# Designing an antibody Fv against a bacterial DUF4258 domain-containing protein

Target sequence: MDLEIYQKLCSKSKILWTQHCLQRMQERDISRADVKNGIATGEIIEDYPEDYPNPSCLIFGYNVNGQILHIVAGCDNINIYIITAYYPDTKKFEDDLKTRRKR

Starting Fv, numbered sequentially along each chain: VH: EVQLVESGGGLVKPGGSLRLSCAASGFNIRYHYMHWVRQTPEKRLEWVATIERPIDDTYFPDSVKGRFTISRDNAKNSLYLQMNSLRAEDTAVYYCARAGFYDGWNISLAADVWGQGTTVTVSS VL: DIVMTQTPLSLSVTPGQPASISCKSSQRLVDDNGYTYLNWYLQKPGQSPQLLIYYASKRFSGVPDRFSGSGSGTDFTLKISRVEAEDVGVYYCMQDFNFPLTFGGGTKVEIK

Computed backbone of the complex, before any changes:
């Protein structure tokens, strides 16, 4: 995955918001602006190259208030689509909130 | 061939516990939403649990929240439902279902593959 | 929770004649992108449910074209243009707009 493609499409408002991602964002008090900032400030920390219909990835970034935000997004090179977004915790990730804990 | 096979149903007393298993074949469970759906003796369908990918977030209706747990083992390609504090109203046929297929960029949570079901009877 | 109401409860149809089943939701199932989150399933006698229609009107792969779905607000219809013997069973609508996911009560279709 090339983060620059995600950031370029995001800056051009080539973002598709699924109903399920919007429901998750509402429940978690995450705005569309928070997600856009997370992509703009972010880095890819996991790849899902076998994801269907397109490869997707997990982006580590920051919301508009500087809080760490995780974004799962796919890309078809025309649009990015947001699968989900959440505030990570240390139950599933190491203290850096970038490295997934082993089971 | 895409298949889901449930197991682990049986007779259990109220307050008891039971663990259902669902073995998947012909596809990789890690790339899909998975549901448990039950069918009551009155033939009503009730959604019971969902596990989504890739972060394995889980969702439950209020009727089972806190009593049921959904999980999967990607290495065994298997889905599980742990049912605790069982009640008579939990008596049903329990189906494992695959969901989360895309039509273009958008996802549907409709269940496109169903197992044959496993029967849970909660009775004194 | 979104309540799904199906009518009729049962339907007896002469073979080769059309059938129509209604499903009503307690709120709109359409998102800002125009997708409608309403699905139809058929459960034939002794079988597991099978998906017929998703997004209110799209036939799932392998479903005969005699099945059609319509609706975009809170009122949805499944039509069978010419009922065949293998169409016997219970039909369920389901919404996947929001959790909790909810089903209609079912409509039994039988041949008279």

Every structure and every verdict on binding here is computed, not measured.

## The rim of the interface

Problem: Is the heavy-chain L109I variant predicted to be a stronger or a weaker binder than its parent sequence, the starting Fv?

Solution: Neither; predicted binding is equivalent. Isoleucine in this CDR-H3 position rests against target H20 as leucine does, suggesting that either hydrophobic shape suits the ring. Heavy-chain E52 and Y59 gain polar contacts with target R24, to no net benefit. The substitution is not kept.

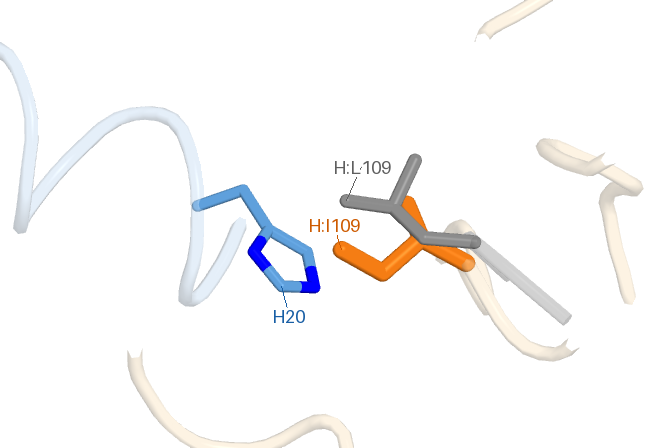
Heavy-chain L109I beside target H20, with the old side chain gray, the new one orange and the target blue. In every panel, a dashed line is a polar contact in that particular model; the description keeps to bonds found in a majority of the models.

Problem: Is the Fv expected to bind worse after heavy-chain Y31K?

Solution: No, it is expected to bind about the same. The CDR-H1 tyrosine lies against target E50 and hydrogen-bonds to it. Lysine only grazes E50 and forms no salt bridge, despite its opposite charge. The hydrogen bond appears dispensable, and the parent sequence stands.

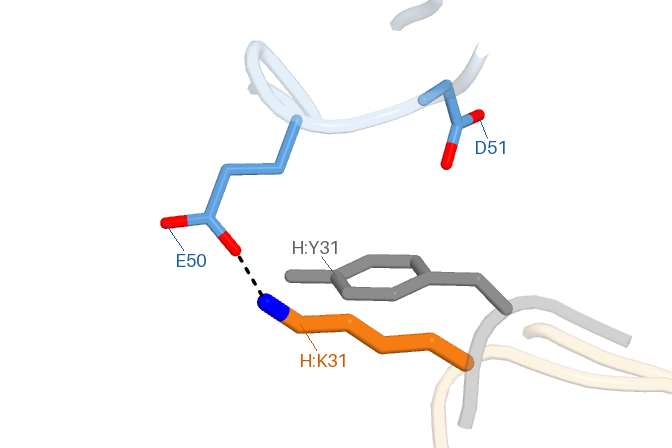
Heavy-chain Y31K with target E50 and D51.

Problem: If the parent sequence acquires light-chain N33I, which way does predicted binding move?

Solution: Probably nowhere. The CDR-L1 asparagine hydrogen-bonds to the backbone of target W17, which the nonpolar isoleucine can only brush. This bond also seems to add little, and the parent sequence is unchanged.

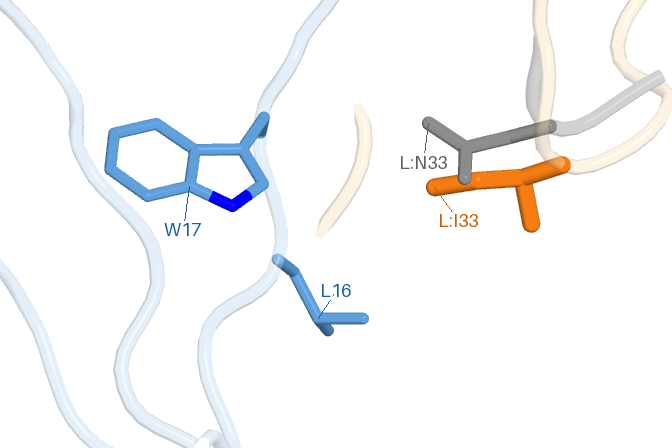
Light-chain N33I with target L16 and W17.

## CDR-H2 and its surroundings

Problem: Does predicted binding survive heavy-chain D56K intact?

Solution: No, it weakens. Aspartate sits just within reach of target K92 and R103, whereas lysine finds no lasting contact, plausibly because these positive residues repel it. Heavy-chain D57 also loses its salt bridge to target K92, but that happens without penalty in the previous two variants. The aspartate stays.

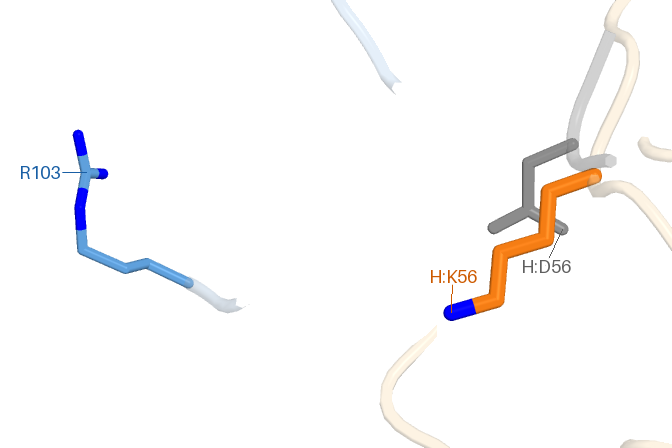
Heavy-chain D56K with target R103.

Problem: Which better describes the heavy-chain P54I variant: a stronger predicted binder than the parent sequence, or a weaker one?

Solution: A stronger one. Isoleucine meets target Y48 and V72 just as proline does, and its larger side chain may fill this hydrophobic patch better. Elsewhere, heavy-chain D57 trades its salt bridge to target K92 for one to R24, heavy-chain Y59 hydrogen-bonds to that arginine, and light-chain D32 pairs with target R32. This variant becomes the parent sequence.

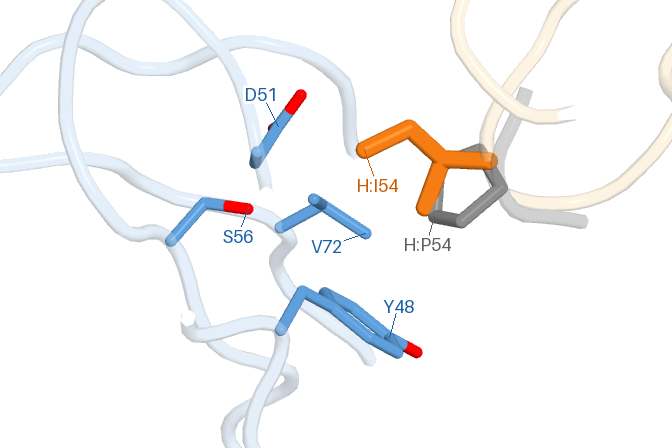
Heavy-chain P54I among target Y48, D51, S56 and V72.

## The target helix from Q19 to R28 and nearby loops

Problem: Is the Fv a worse predicted binder after heavy-chain Y31K/D57A/Y59D with light-chain F97S?

Solution: Yes, it is predicted to bind worse. Heavy-chain A57 cannot keep the salt bridges to target R24 and R28. Heavy-chain D59 pairs with R24 but sits near the like-charged target E27. Heavy-chain K31 leaves target E50, and light-chain S97 lacks the ring that covers target Q19. No single loss can be blamed, and the set is dropped.

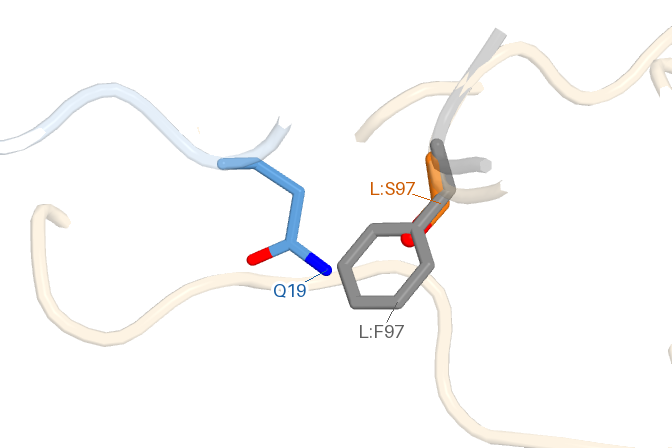
Light-chain F97S with target Q19.

Problem: With heavy-chain D57Q/Y102I/N106E and light-chain Y37Q, in which direction does modelled binding go?

Solution: Most likely downward, and a long way. Heavy-chain Q57 gives up the salt bridges to target R24 and R28, heavy-chain I102 leaves target Y52 for Y81, and light-chain Q37 no longer lies against target Q19. Heavy-chain E106 gains a hold on target T18 and Q19, but its neighbor W105 comes away from target W17, T18 and Y81. The new contacts apparently cannot repay the aromatic and ionic losses, and nothing is kept.

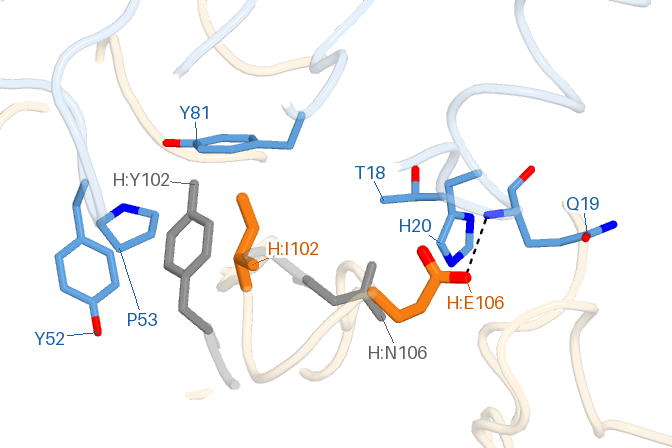
Heavy-chain Y102I/N106E with target T18, Q19, H20, Y52, P53 and Y81.

Problem: Does computed binding come through heavy-chain T58S/L109N and light-chain Y37F/F99L intact?

Solution: No, it weakens greatly. In the parent sequence, heavy-chain L109 and light-chain Y37 both lean on target H20, light-chain F99 makes a backbone hydrogen bond to target Q23, and heavy-chain T58 skims target R24. The variant cannot be placed reliably on the target, so its contacts offer no explanation. A polar asparagine beside H20 is only one suspect. The set is discarded.

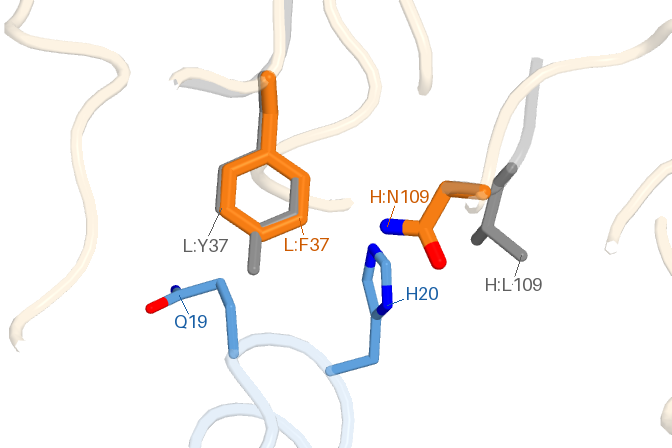
Light-chain Y37F and heavy-chain L109N, laid onto the parent sequence's pose, with target Q19 and H20.

Problem: Is the heavy-chain R30L/R53S/N106I/I107L variant a stronger or a weaker predicted binder than the parent sequence?

Solution: A weaker one. Heavy-chain S53 loses the salt bridge to target D51, a plausible but unisolated cause. The other replaced residues have only glancing contacts to lose, and heavy-chain L107 actually settles closer to target H20. Heavy-chain D57, Y102 and W105 also let go of target R24, Y52 and W17, respectively. The parent sequence stands.

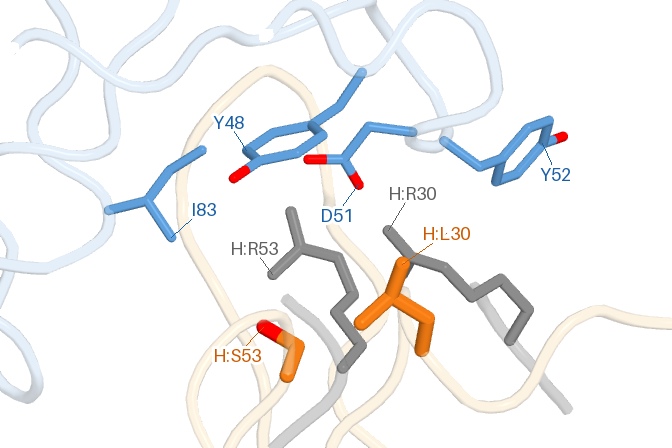
Heavy-chain R30L/R53S with target Y48, D51, Y52 and I83.

## CDR-L1 and the base of CDR-H3

Problem: Does light-chain D32E make the Fv a worse predicted binder?

Solution: No, it is predicted to bind better. Both acids form a salt bridge with target R32, so the contacts alone do not explain the gain. Glutamate's extra methylene may let the charges meet with less strain. The substitution joins the parent sequence.

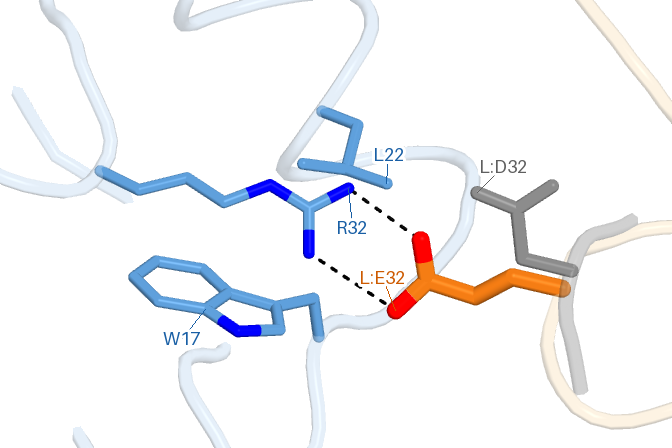
Light-chain D32E with target W17, L22 and R32.

Problem: Supposing the parent sequence takes on heavy-chain A99G, where does predicted binding go?

Solution: It probably stays flat. Neither alanine nor glycine makes lasting contact with the target, and losing the backbone hydrogen bond between heavy-chain T58 and target R24 has no evident cost. This variant is not adopted.

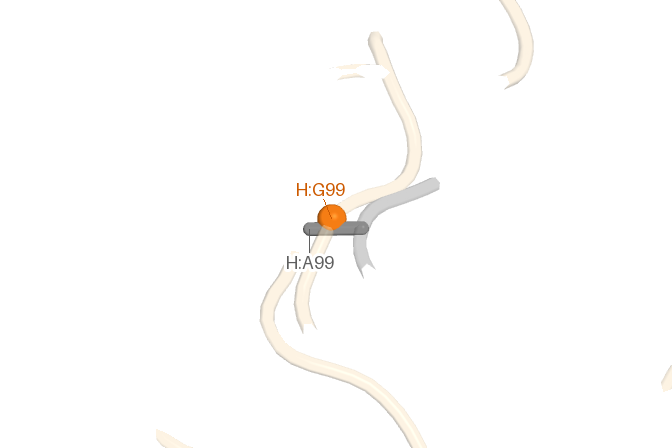
Heavy-chain A99G, with no target residue near enough to draw.

## Around target D51 and H20

Problem: Does predicted binding hold up under heavy-chain R53K/A99G/F101V with light-chain D96S?

Solution: Yes, and it improves. Heavy-chain K53 keeps the salt bridge to target D51, lies along D51 and I83, and hydrogen-bonds to the backbone of target Y52. Heavy-chain positions 99 and 101 stay clear of the target, light-chain S96 gives up a backbone hydrogen bond to target H20, and heavy-chain I54 slips off target V72 and I83. Lysine's fit is an attractive explanation, but no variant tests it alone. All four substitutions are carried forward.

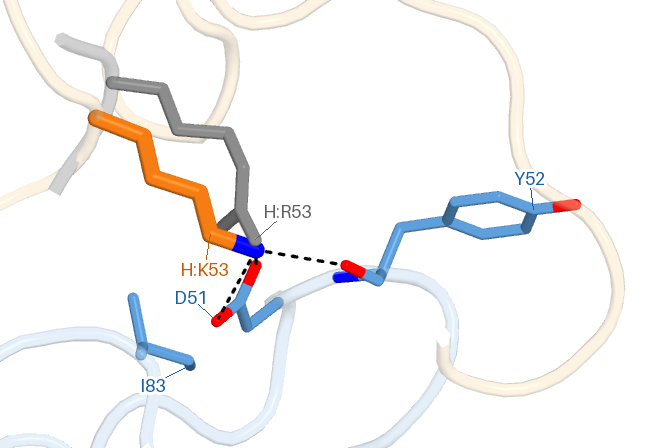
Heavy-chain R53K with target D51, Y52 and I83.

Problem: Is modelled binding worse after heavy-chain L109F?

Solution: No, it is about the same. Phenylalanine covers target H20 as leucine and isoleucine do, so this site seems to accept hydrophobic side chains of several shapes. Heavy-chain E52 shifts from target T84 to H20, among other rearrangements with no net effect. Leucine stays.

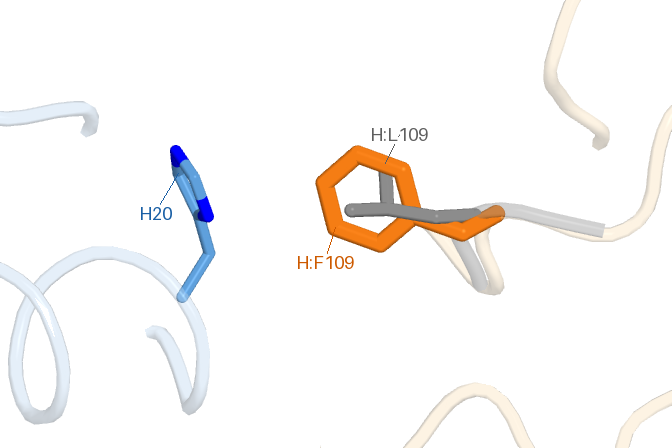
Heavy-chain L109F with target H20.

Problem: Which better describes the variant with heavy-chain H32K/K53R/D103E and light-chain S96D: a stronger predicted binder, or a weaker one?

Solution: A weaker one. Heavy-chain R53 still pairs with target D51 but lacks lysine's hydrogen bond to the target Y52 backbone, while light-chain D96 regains its backbone bond to target H20. This fits a preference for lysine at heavy-chain 53. However, the other substitutions may contribute, even heavy-chain H32K/D103E, which make no lasting target contact. None is kept.

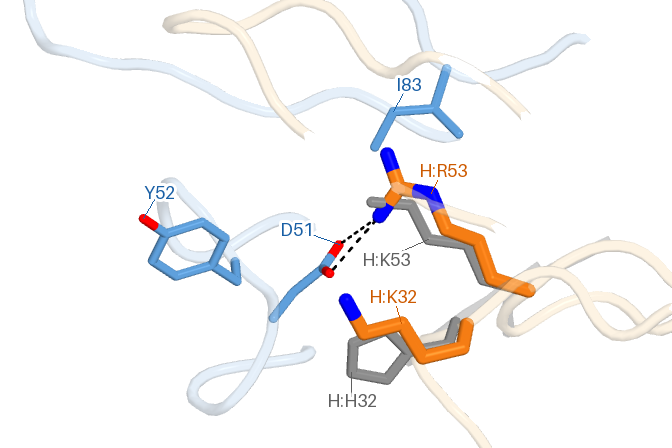
Heavy-chain H32K/K53R with target D51, Y52 and I83.

## Around target W17 and Y81

Problem: If the parent sequence acquires heavy-chain I54M/W105N and light-chain Y37Q/F99Y, which way is binding expected to move?

Solution: Sharply downward, most likely. Heavy-chain W105 spans target L16, W17, T18 and Y81, whereas the small, polar asparagine reaches only Y81. Light-chain Q37 and D31 both lose target Q19. Heavy-chain M54 loses target D51 but keeps Y48, and light-chain Y99 keeps the backbone bond to target Q23. Removing the tryptophan and tyrosine rings is the likeliest cause, though their shares cannot be separated. The set is rejected.

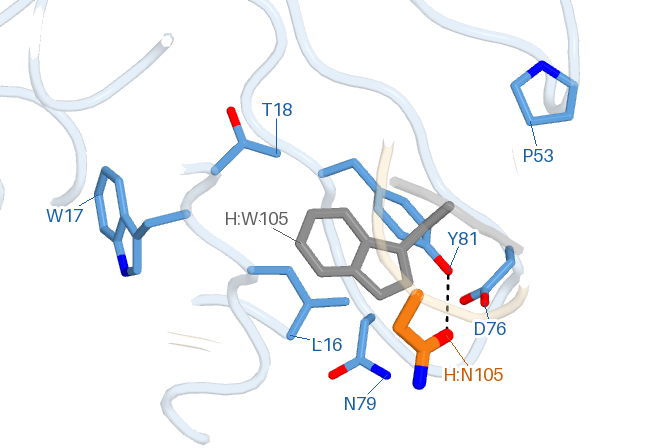
Heavy-chain W105N with target L16, W17, T18, P53, D76, N79 and Y81.

## The whole interface

The best design carries heavy-chain R53K/P54I/A99G/F101V and light-chain D32E/D96S. It is predicted to bind far better than the starting Fv, and its interface is modelled with confidence.

Its sequence: VH: EVQLVESGGGLVKPGGSLRLSCAASGFNIRYHYMHWVRQTPEKRLEWVATIEKIIDDTYFPDSVKGRFTISRDNAKNSLYLQMNSLRAEDTAVYYCARGGVYDGWNISLAADVWGQGTTVTVSS VL: DIVMTQTPLSLSVTPGQPASISCKSSQRLVDENGYTYLNWYLQKPGQSPQLLIYYASKRFSGVPDRFSGSGSGTDFTLKISRVEAEDVGVYYCMQSFNFPLTFGGGTKVEIK

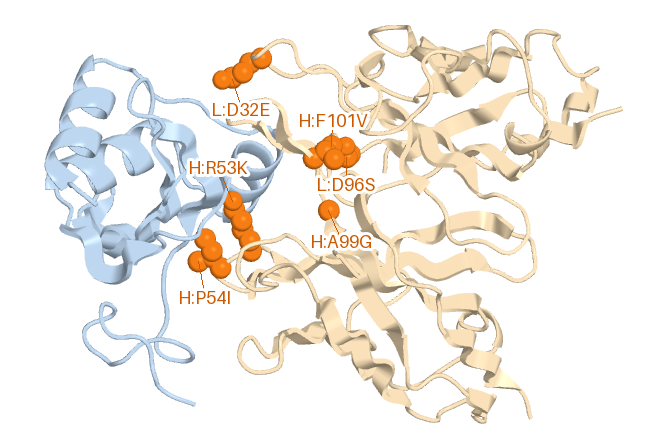
The whole complex, with the target pale blue, the binder pale orange and side chains that differ from the start as orange spheres.

The clearest preferences come from single substitutions. The predictions favor isoleucine over proline at heavy-chain 54, against target Y48, and glutamate over aspartate at light-chain 32, opposite target R32. They disfavor lysine at heavy-chain 56, near the positive target K92 and R103.

Grouped substitutions give less certain evidence, but point to aromatic side chains as the core: heavy-chain W105 across target L16 to T18 and Y81, heavy-chain Y102 on target Y52 and P53, and light-chain Y37 and F97 on target Q19. Every large predicted loss includes a replacement of light-chain Y37, though never alone. Around this core, the predictions favor complementary charges, with lysine at heavy-chain 53 for target D51 and aspartate at heavy-chain 57 for target R28.

Heavy-chain 109 accepts leucine, isoleucine or phenylalanine against target H20, and the hydrogen bonds from heavy-chain Y31 and light-chain N33 appear optional. The predictions favor designs that avoid trading the core rings for smaller side chains or removing the charges that face target D51 and R28.